The site on TnpV, a protein from Eubacteriales, poses a mixed chemical problem. Its helices present aromatic and aliphatic side chains that favor burial, while the neighboring loops and charged residues present polar groups that need partners if water is displaced. An 89-residue minibinder has to accommodate both. Nothing here rests on a binding measurement: every structure and outcome is a computed prediction.

Target sequence: MTDQKLIAGIFNDFLGLYTGKIQTGIRPLIEKYKNHPMLMGLLSNLDEAAKIQAPKAMKEIYSFYKEYRGRDLEDADWKELTEKARQISAGWEENEWVRRIVLEMISLLDPDDAERRRIALEVEKEMEAAEQKMNAA

Starting binder: NEEEEYKRLLKSAIRAFGIIFKKLRNGDFDDDELEEEANPFLGFLFRLIIDLTAENEEFKSAFEEFKGLDEDELERLFRRHFRPFLRSR

The two are predicted to dock like this:
């Protein structure tokens, strides 16, 4: 729930800036979302976004996210999801802006994988610190 | 690195600006809806460039990536829309 509202907010704020409906600055937006990878992805590769109907692509990508978020995704669901992501990318002629955003959506749909990587890094740092204290003692 | 990330954002914004401006000038849009979005998008790109470069001279050097396009056309565009930035303080 919170994750979906955050992503919807990022998309709405970006589209508002993109279309001129919102006149706020870019730095306040980056601060508001704390450099969230989705926002930074949307702001990256804007030269690629300029080649396509970006708002149309964003609506398609967000619909893709909504279809799968909140589901208990098993292996078959991940296979289906991966194929749909590939189809979206192909439908936009492998546009790098589209691909970046689709990949960020996939990462969001697998919070256990992202969370596992983050936790493993924190544990590794804690083990290194503990070893350093033992060796110094 | 935050500075390197902002530098990449700046470069992509400058390139996007050049692409859209070139299409507007040449009448080279495939879709009327895309053409209608071009002016607001240029405004967005202009604000992004201003925000990213206002207090960081290293980001100003990213203009060299912009030179992949016709320099005379792009220079006129920069002088017209980005003059406050080009008059660094």
């Amino acid at each position: 729930m919170t994750d979906q509202k955050l992503i919807a907010g990022i998309f709405n704020d970006f589209l508002g800036l993109y279309t001129g409906k919102i006149q706020t600055g870019i730095r306040p937006l980056i601060e508001k979302y704390k450099n969230h990878p989705m926002l930074m992805g949307l702001l990256s590769n804007l030269d690629e976004a300029a080649k396509i109907q970006a708002p149309k692509a964003m609506k398609e990508i967000y619909s893709f996210y909504k279809e799968y978020r909140g589901r208990d995704l098993e292996d078959a669901d991940w296979k289906e999801l991966t194929e749909k992501a590939r189809q979206i990318s192909a439908g936009w002629e492998e546009n790098e802006w589209v691909r970046r955003i689709v990949l960020e959506m996939i990462s969001l749909l697998d919070p256990d994988d992202a969370e596992r990587r983050r936790i493993a890094l924190e544990v590794e740092k804690e083990m290194e610190a503990a070893e350093q204290k033992m060796n110094a003692a | 690195n935050e500075e390197e990330e902002y530098k990449r954002l700046l470069k992509s914004a400058i390139r996007a600006f050049g692409i859209i401006f070139k299409k507007l000038r040449n009448g080279d849009f495939d879709d009327d809806e895309l053409e209608e979005e071009a002016n607001p998008f240029l405004g967005f790109l202009f604000r992004l460039i201003i925000d990213l470069t206002a207090e960081n001279e290293e980001f100003k050097s990213a203009f060299e990536e912009f030179k992949g396009l016709d320099e005379d056309e792009l220079e006129r565009l920069f002088r017209r829309h980005f003059r406050p930035f080009l008059r660094s303080r």

The binder meets the target mainly through its first two helices. Each step is compared with the reference, the best design up to that point.

## Step 1: S12→V

S12, in the binder's first helix, lies against target N45. Valine in its place is predicted to be tolerated, and the reference is unchanged. V12 touches the target from S44 through D47, while binder F44 loses contact with target I26. The wider contact brings no net benefit.

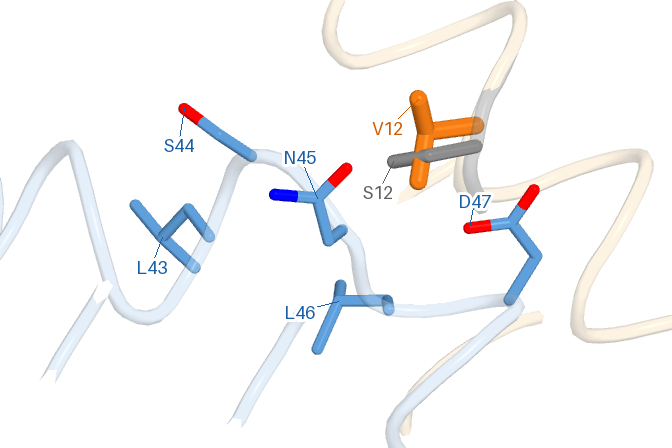
S12→V beside target L43, S44, N45, L46 and D47, with the old side chain gray, the new one orange and target residues blue. Throughout, dashed lines are the polar contacts of just the one model drawn; some don't hold up in repeat predictions, and the text doesn't count them.

## Step 2: F41→E

Binder F41, in the second helix, rests on target Y18 and A50. The substitution is predicted to be severely damaging and is discarded. The complex no longer has a reliable modelled arrangement. Most likely, glutamate both removes a broad nonpolar surface and brings a charge where it is costly to strip of water.

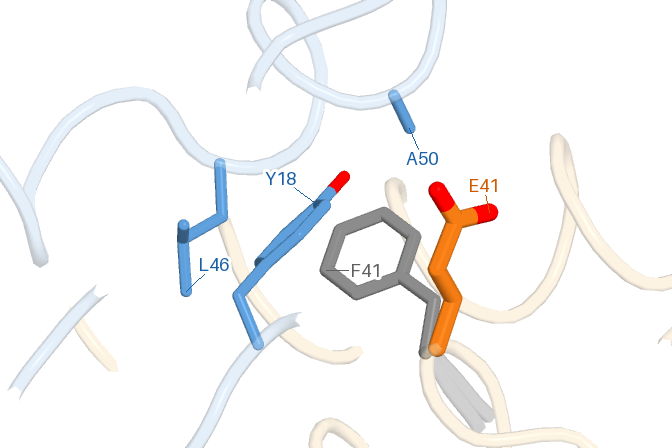
F41→E with target Y18, L46 and A50.

## Step 3: P40→S

P40, also in the binder's second helix, contacts target T19. Serine is predicted to be advantageous, and this design becomes the reference. S40 keeps the contact and adds a hydrogen bond to the T19 backbone. Binder K23 and D51 gain hydrogen bonds to the backbone of target A50 and R27, respectively, although binder F44 loses target L46. Proline has no hydrogen-bond donor, so the gain plausibly comes from supplying one, perhaps helped by a more regular helix.

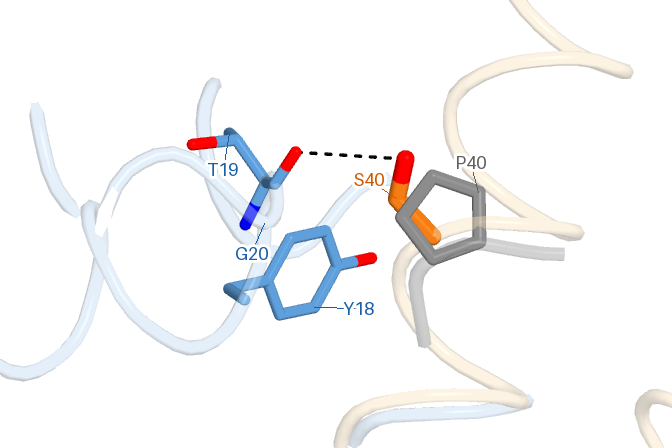
P40→S with target Y18, T19 and G20.

## Step 4: A16→G

The binder's A16 sits in the first helix against target L46 and D47. Removing its methyl group is predicted to be advantageous, so G16 joins S40 in the reference. Glycine itself only grazes the target, but contacts form around it: binder S12 makes a backbone-to-backbone hydrogen bond with target D47, binder I19 reaches target K51, and binder F41 meets target L46. Binder R47 loses a hydrogen bond to the backbone of target L17. Glycine usually destabilizes a helix, but here it seems to repay that cost by allowing a closer approach.

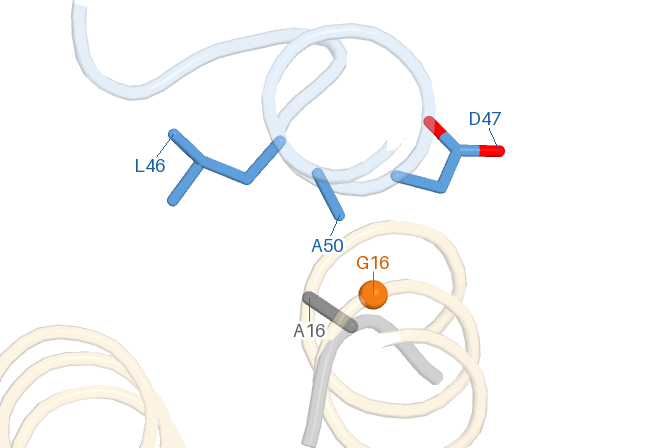
A16→G with target L46, D47 and A50.

## Step 5: S12→V with S40 and G16 present

Binder S12 now combines its contact on target N45 with the backbone hydrogen bond to target D47. In this setting valine is predicted to be severely damaging, and serine stays. No dependable binding geometry emerges, although the same substitution was neutral in step 1. One reading is that the closer fit leaves no room for a side chain that branches right next to the backbone.

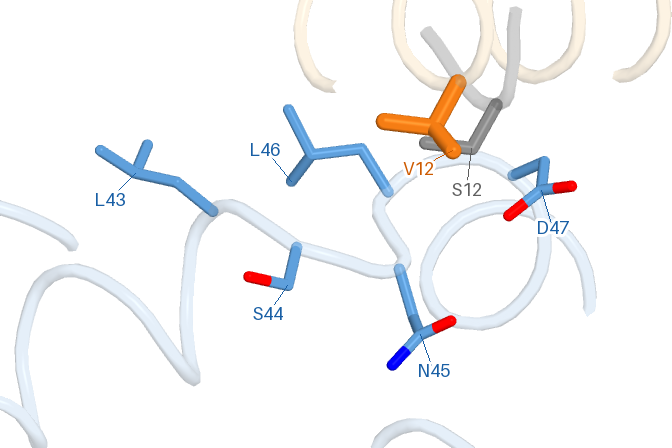
S12→V with target L43, S44, N45, L46 and D47.

## Step 6: L48→F

L48, in the binder's second helix, leans on target I26. The prediction is that phenylalanine is tolerated, without displacing the reference. The ring extends to target L43 and L46, while binder F41 loses L46. Binder R47 and L52 gain hydrogen bonds with the target's L17 backbone and R27, respectively. The nonpolar patch appears to have room for a ring, but gains and losses may cancel.

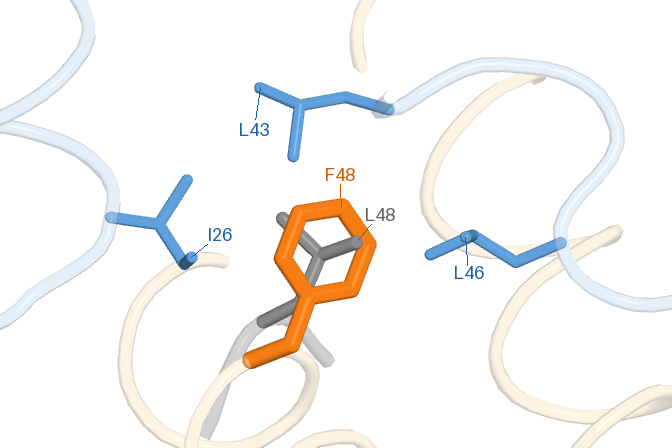
L48→F with target I26, L43 and L46.

## Step 7: R76→K

Binder R76 belongs to the fourth helix and has no persistent target contact. Lysine is predicted to be neutral and is not retained. It too stays off the target, though binder R47 recovers its hydrogen bond to the target's L17 backbone. Little is expected from conserving a charge away from the interface.

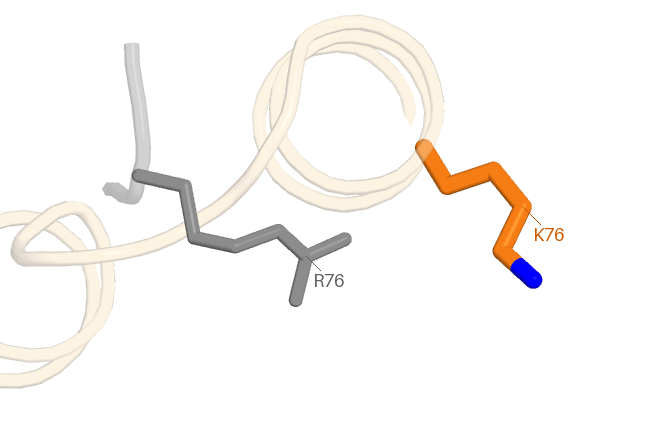
R76→K, with the old binder laid onto the new pose and no target residue near enough to draw.

## Step 8: F66→V

F66, in the binder's third helix, also lacks a lasting contact with the target. Valine here is predicted to be damaging, so phenylalanine remains. V66 makes no steady contact either, and binder F41 loses target L46. Direct contacts at position 66 cannot explain the result; the large ring may support the binder's own fold and so help position the interface helices.

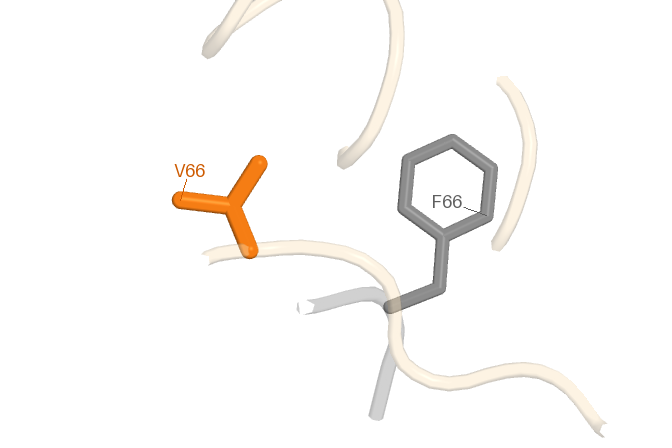
F66→V, with the old binder laid onto the new pose and no target residue within drawing range.

## Step 9: L9→D

In the binder's first helix, L9 packs against target L43. Aspartate is predicted to be damaging and is dropped. D9 gives up L43 and merely brushes target S44. A short, charged side chain is probably a poor replacement in a leucine-to-leucine contact.

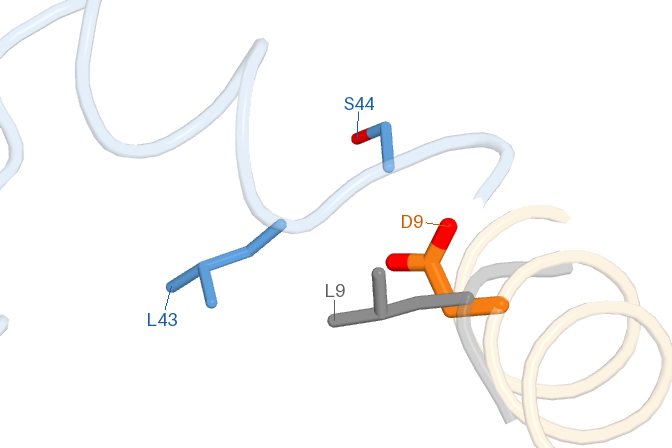
L9→D with target L43 and S44.

## Step 10: K11→R

Binder K11 lies on the first helix without engaging the target steadily. No appreciable change is predicted, and the reference stands. Arginine forms no lasting contact either, which suggests that the form of the positive charge matters little here.

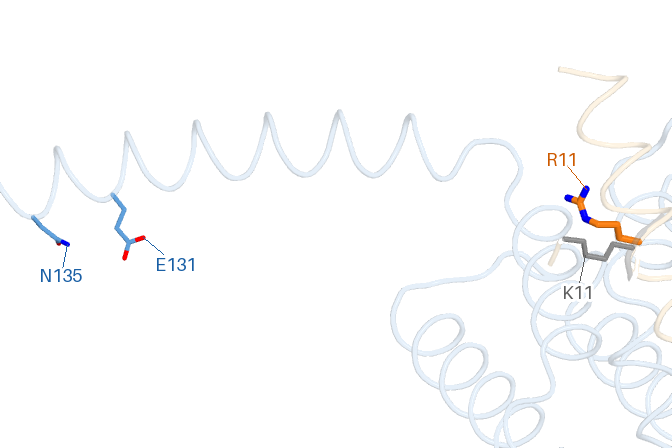
K11→R with target E131 and N135.

## Step 11: R8→E

R8, a turn earlier in the same binder helix, has no regular partner on the target. Reversing its charge is predicted to be tolerated, though the substitution is not carried forward. E8 is equally unengaged, so this position probably contributes little to recognition.

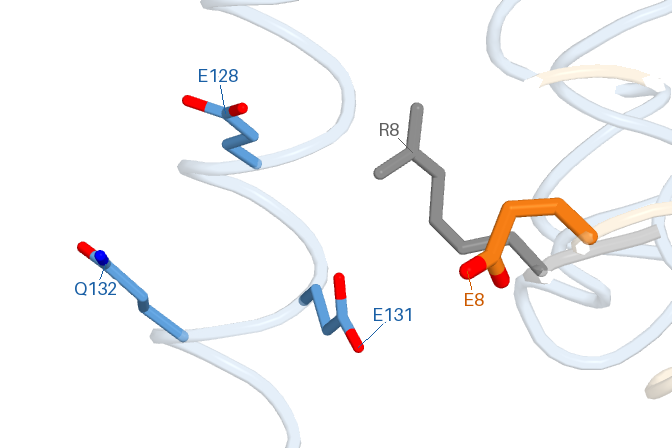
R8→E with target E128, E131 and Q132.

## Step 12: S88→T

S88 sits in the binder's C-terminal loop, with no steady target contact. Threonine is predicted to be neutral, leaving the reference as it is. The added methyl group finds no partner on the target.

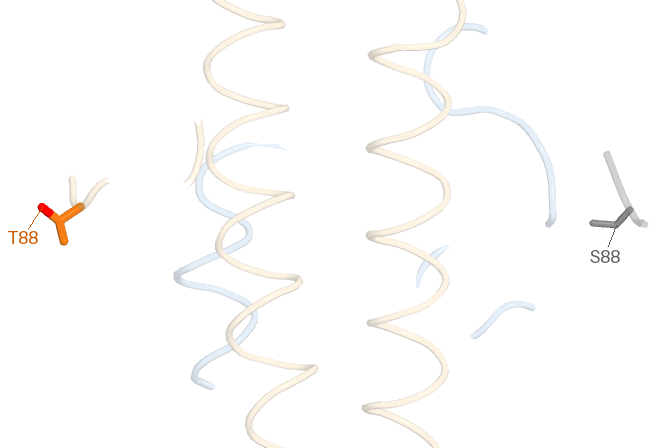
S88→T, with the old binder laid onto the new pose and no target residue close enough to show.

## Step 13: S12→D

Binder S12 still touches target N45 and shares a backbone hydrogen bond with target D47. Aspartate is predicted to be tolerated but is not adopted. D12 preserves that bond, packs on both residues and adds a hydrogen bond to the N45 backbone; binder R47 also regains the target's L17 backbone. However, the new carboxylate lies near that of D47, and repulsion may offset the gains. Unlike valine, aspartate is polar and branches farther from the backbone, either of which could explain why it fits.

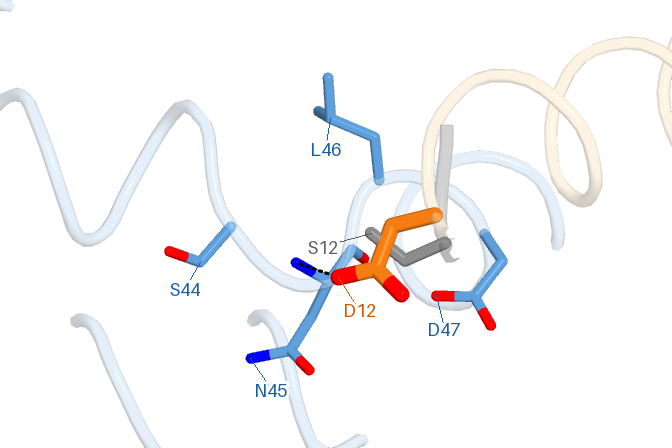
S12→D with target S44, N45, L46 and D47.

## Step 14: R8→Y + L45→P + F85→V

Of these binder residues, L45 in the second helix contacts target L46, while R8 in the first and F85 in the fourth have no steady target partner. The combination is predicted to be severely damaging and is rejected. It yields no credible docked structure. Proline within an interface helix is a natural suspect, since it interrupts backbone hydrogen bonding, but none of these substitutions is tested alone.

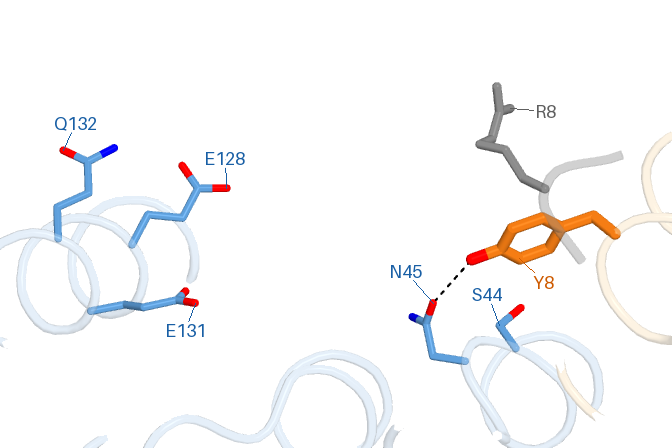
R8→Y with target S44, N45, E128, E131 and Q132.

## Step 15: E37→L + F44→M + L48→F

All three positions lie along the binder's second helix. E37 only skims target Y18 and P55, F44 contacts target F14, L17, Y18 and I26, and L48 contacts target I26. Together the substitutions are predicted to be advantageous, and all enter the reference.

L37 now packs on Y18. M44 keeps F14, L17 and Y18 and exchanges I26 for L46, while F48 spans target L17, G25, I26, L43 and L46. Binder R47 gains hydrogen bonds to the backbone of target I22 and Q23, and binder D51 settles against target R27. Flexible methionine may make room for the ring at 48, with leucine extending the nonpolar face. F48 alone was neutral in step 6, and the other two are not isolated, so the credit belongs to the set.

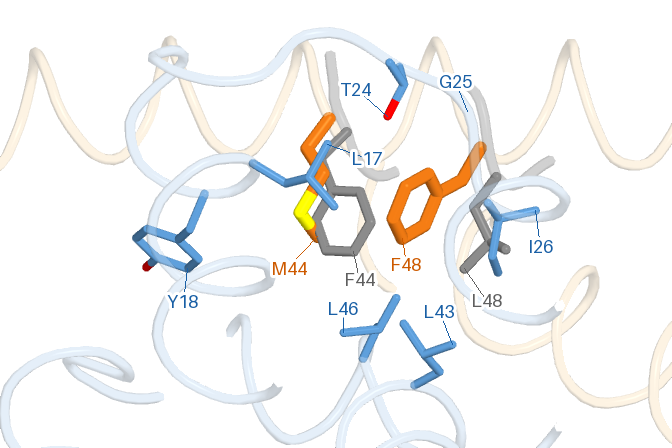
F44→M and L48→F with target L17, Y18, T24, G25, I26, L43 and L46.

## Step 16: D51→E

Binder D51, in the second helix, lies against target G25, I26 and R27. It hydrogen-bonds to the backbone of I26 and R27, and its own backbone also bonds to R27. The longer acid is predicted to be tolerated, and aspartate is kept. E51 retains the packing and the bonds to the target backbone, but not the bond from its own backbone. Binder R47 loses its bonds to target I22 and Q23, and binder F48 loses target G25. The preserved carboxylate interactions probably account for the similar result.

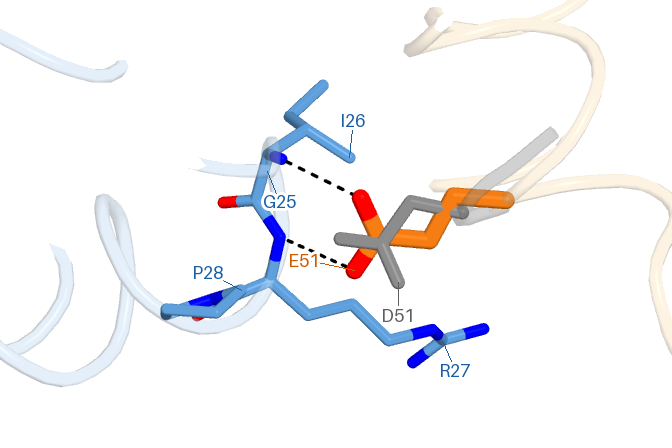
D51→E with target G25, I26, R27 and P28.

## The resulting design

The best design overall is that of step 15, carrying A16→G + E37→L + P40→S + F44→M + L48→F. It is predicted to be a large improvement on the start, with a confidently modelled interface.

Final binder: NEEEEYKRLLKSAIRGFGIIFKKLRNGDFDDDELEELANSFLGMLFRFIIDLTAENEEFKSAFEEFKGLDEDELERLFRRHFRPFLRSR

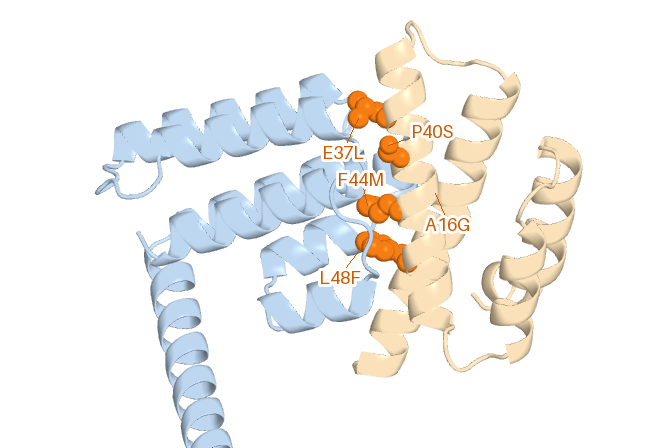
The final complex, with the target pale blue, the binder pale orange and side chains that differ from the start as orange spheres.

## What this target wants

The predictions favor a nonpolar face on the binder's second helix. F41 covers target Y18, L46, A49 and A50, and L45 meets target L46. L37, M44 and F48, favored as a group, extend the cover across target F14, L17, Y18, I26 and L43. On the first helix, L9 supplies a nonpolar partner for target L43.

Near target N45 to D47, the models favor a close approach, with glycine at binder position 16 and a small polar residue at 12. Around the edge, they favor partners for the target's backbone: S40 for target T19, and an acid at 51 for target I26 and R27. Binder K23 and R47 make similar bonds but are not themselves varied.

The predictions argue against acids at binder positions 9 and 41, valine at 12 once S40 and G16 are present, and shrinking F66 to valine, even though it is off the interface. Proline at 45 is suspect, although its effect is not isolated. The substitutions tried singly at 8, 11, 76 and 88 make little predicted difference.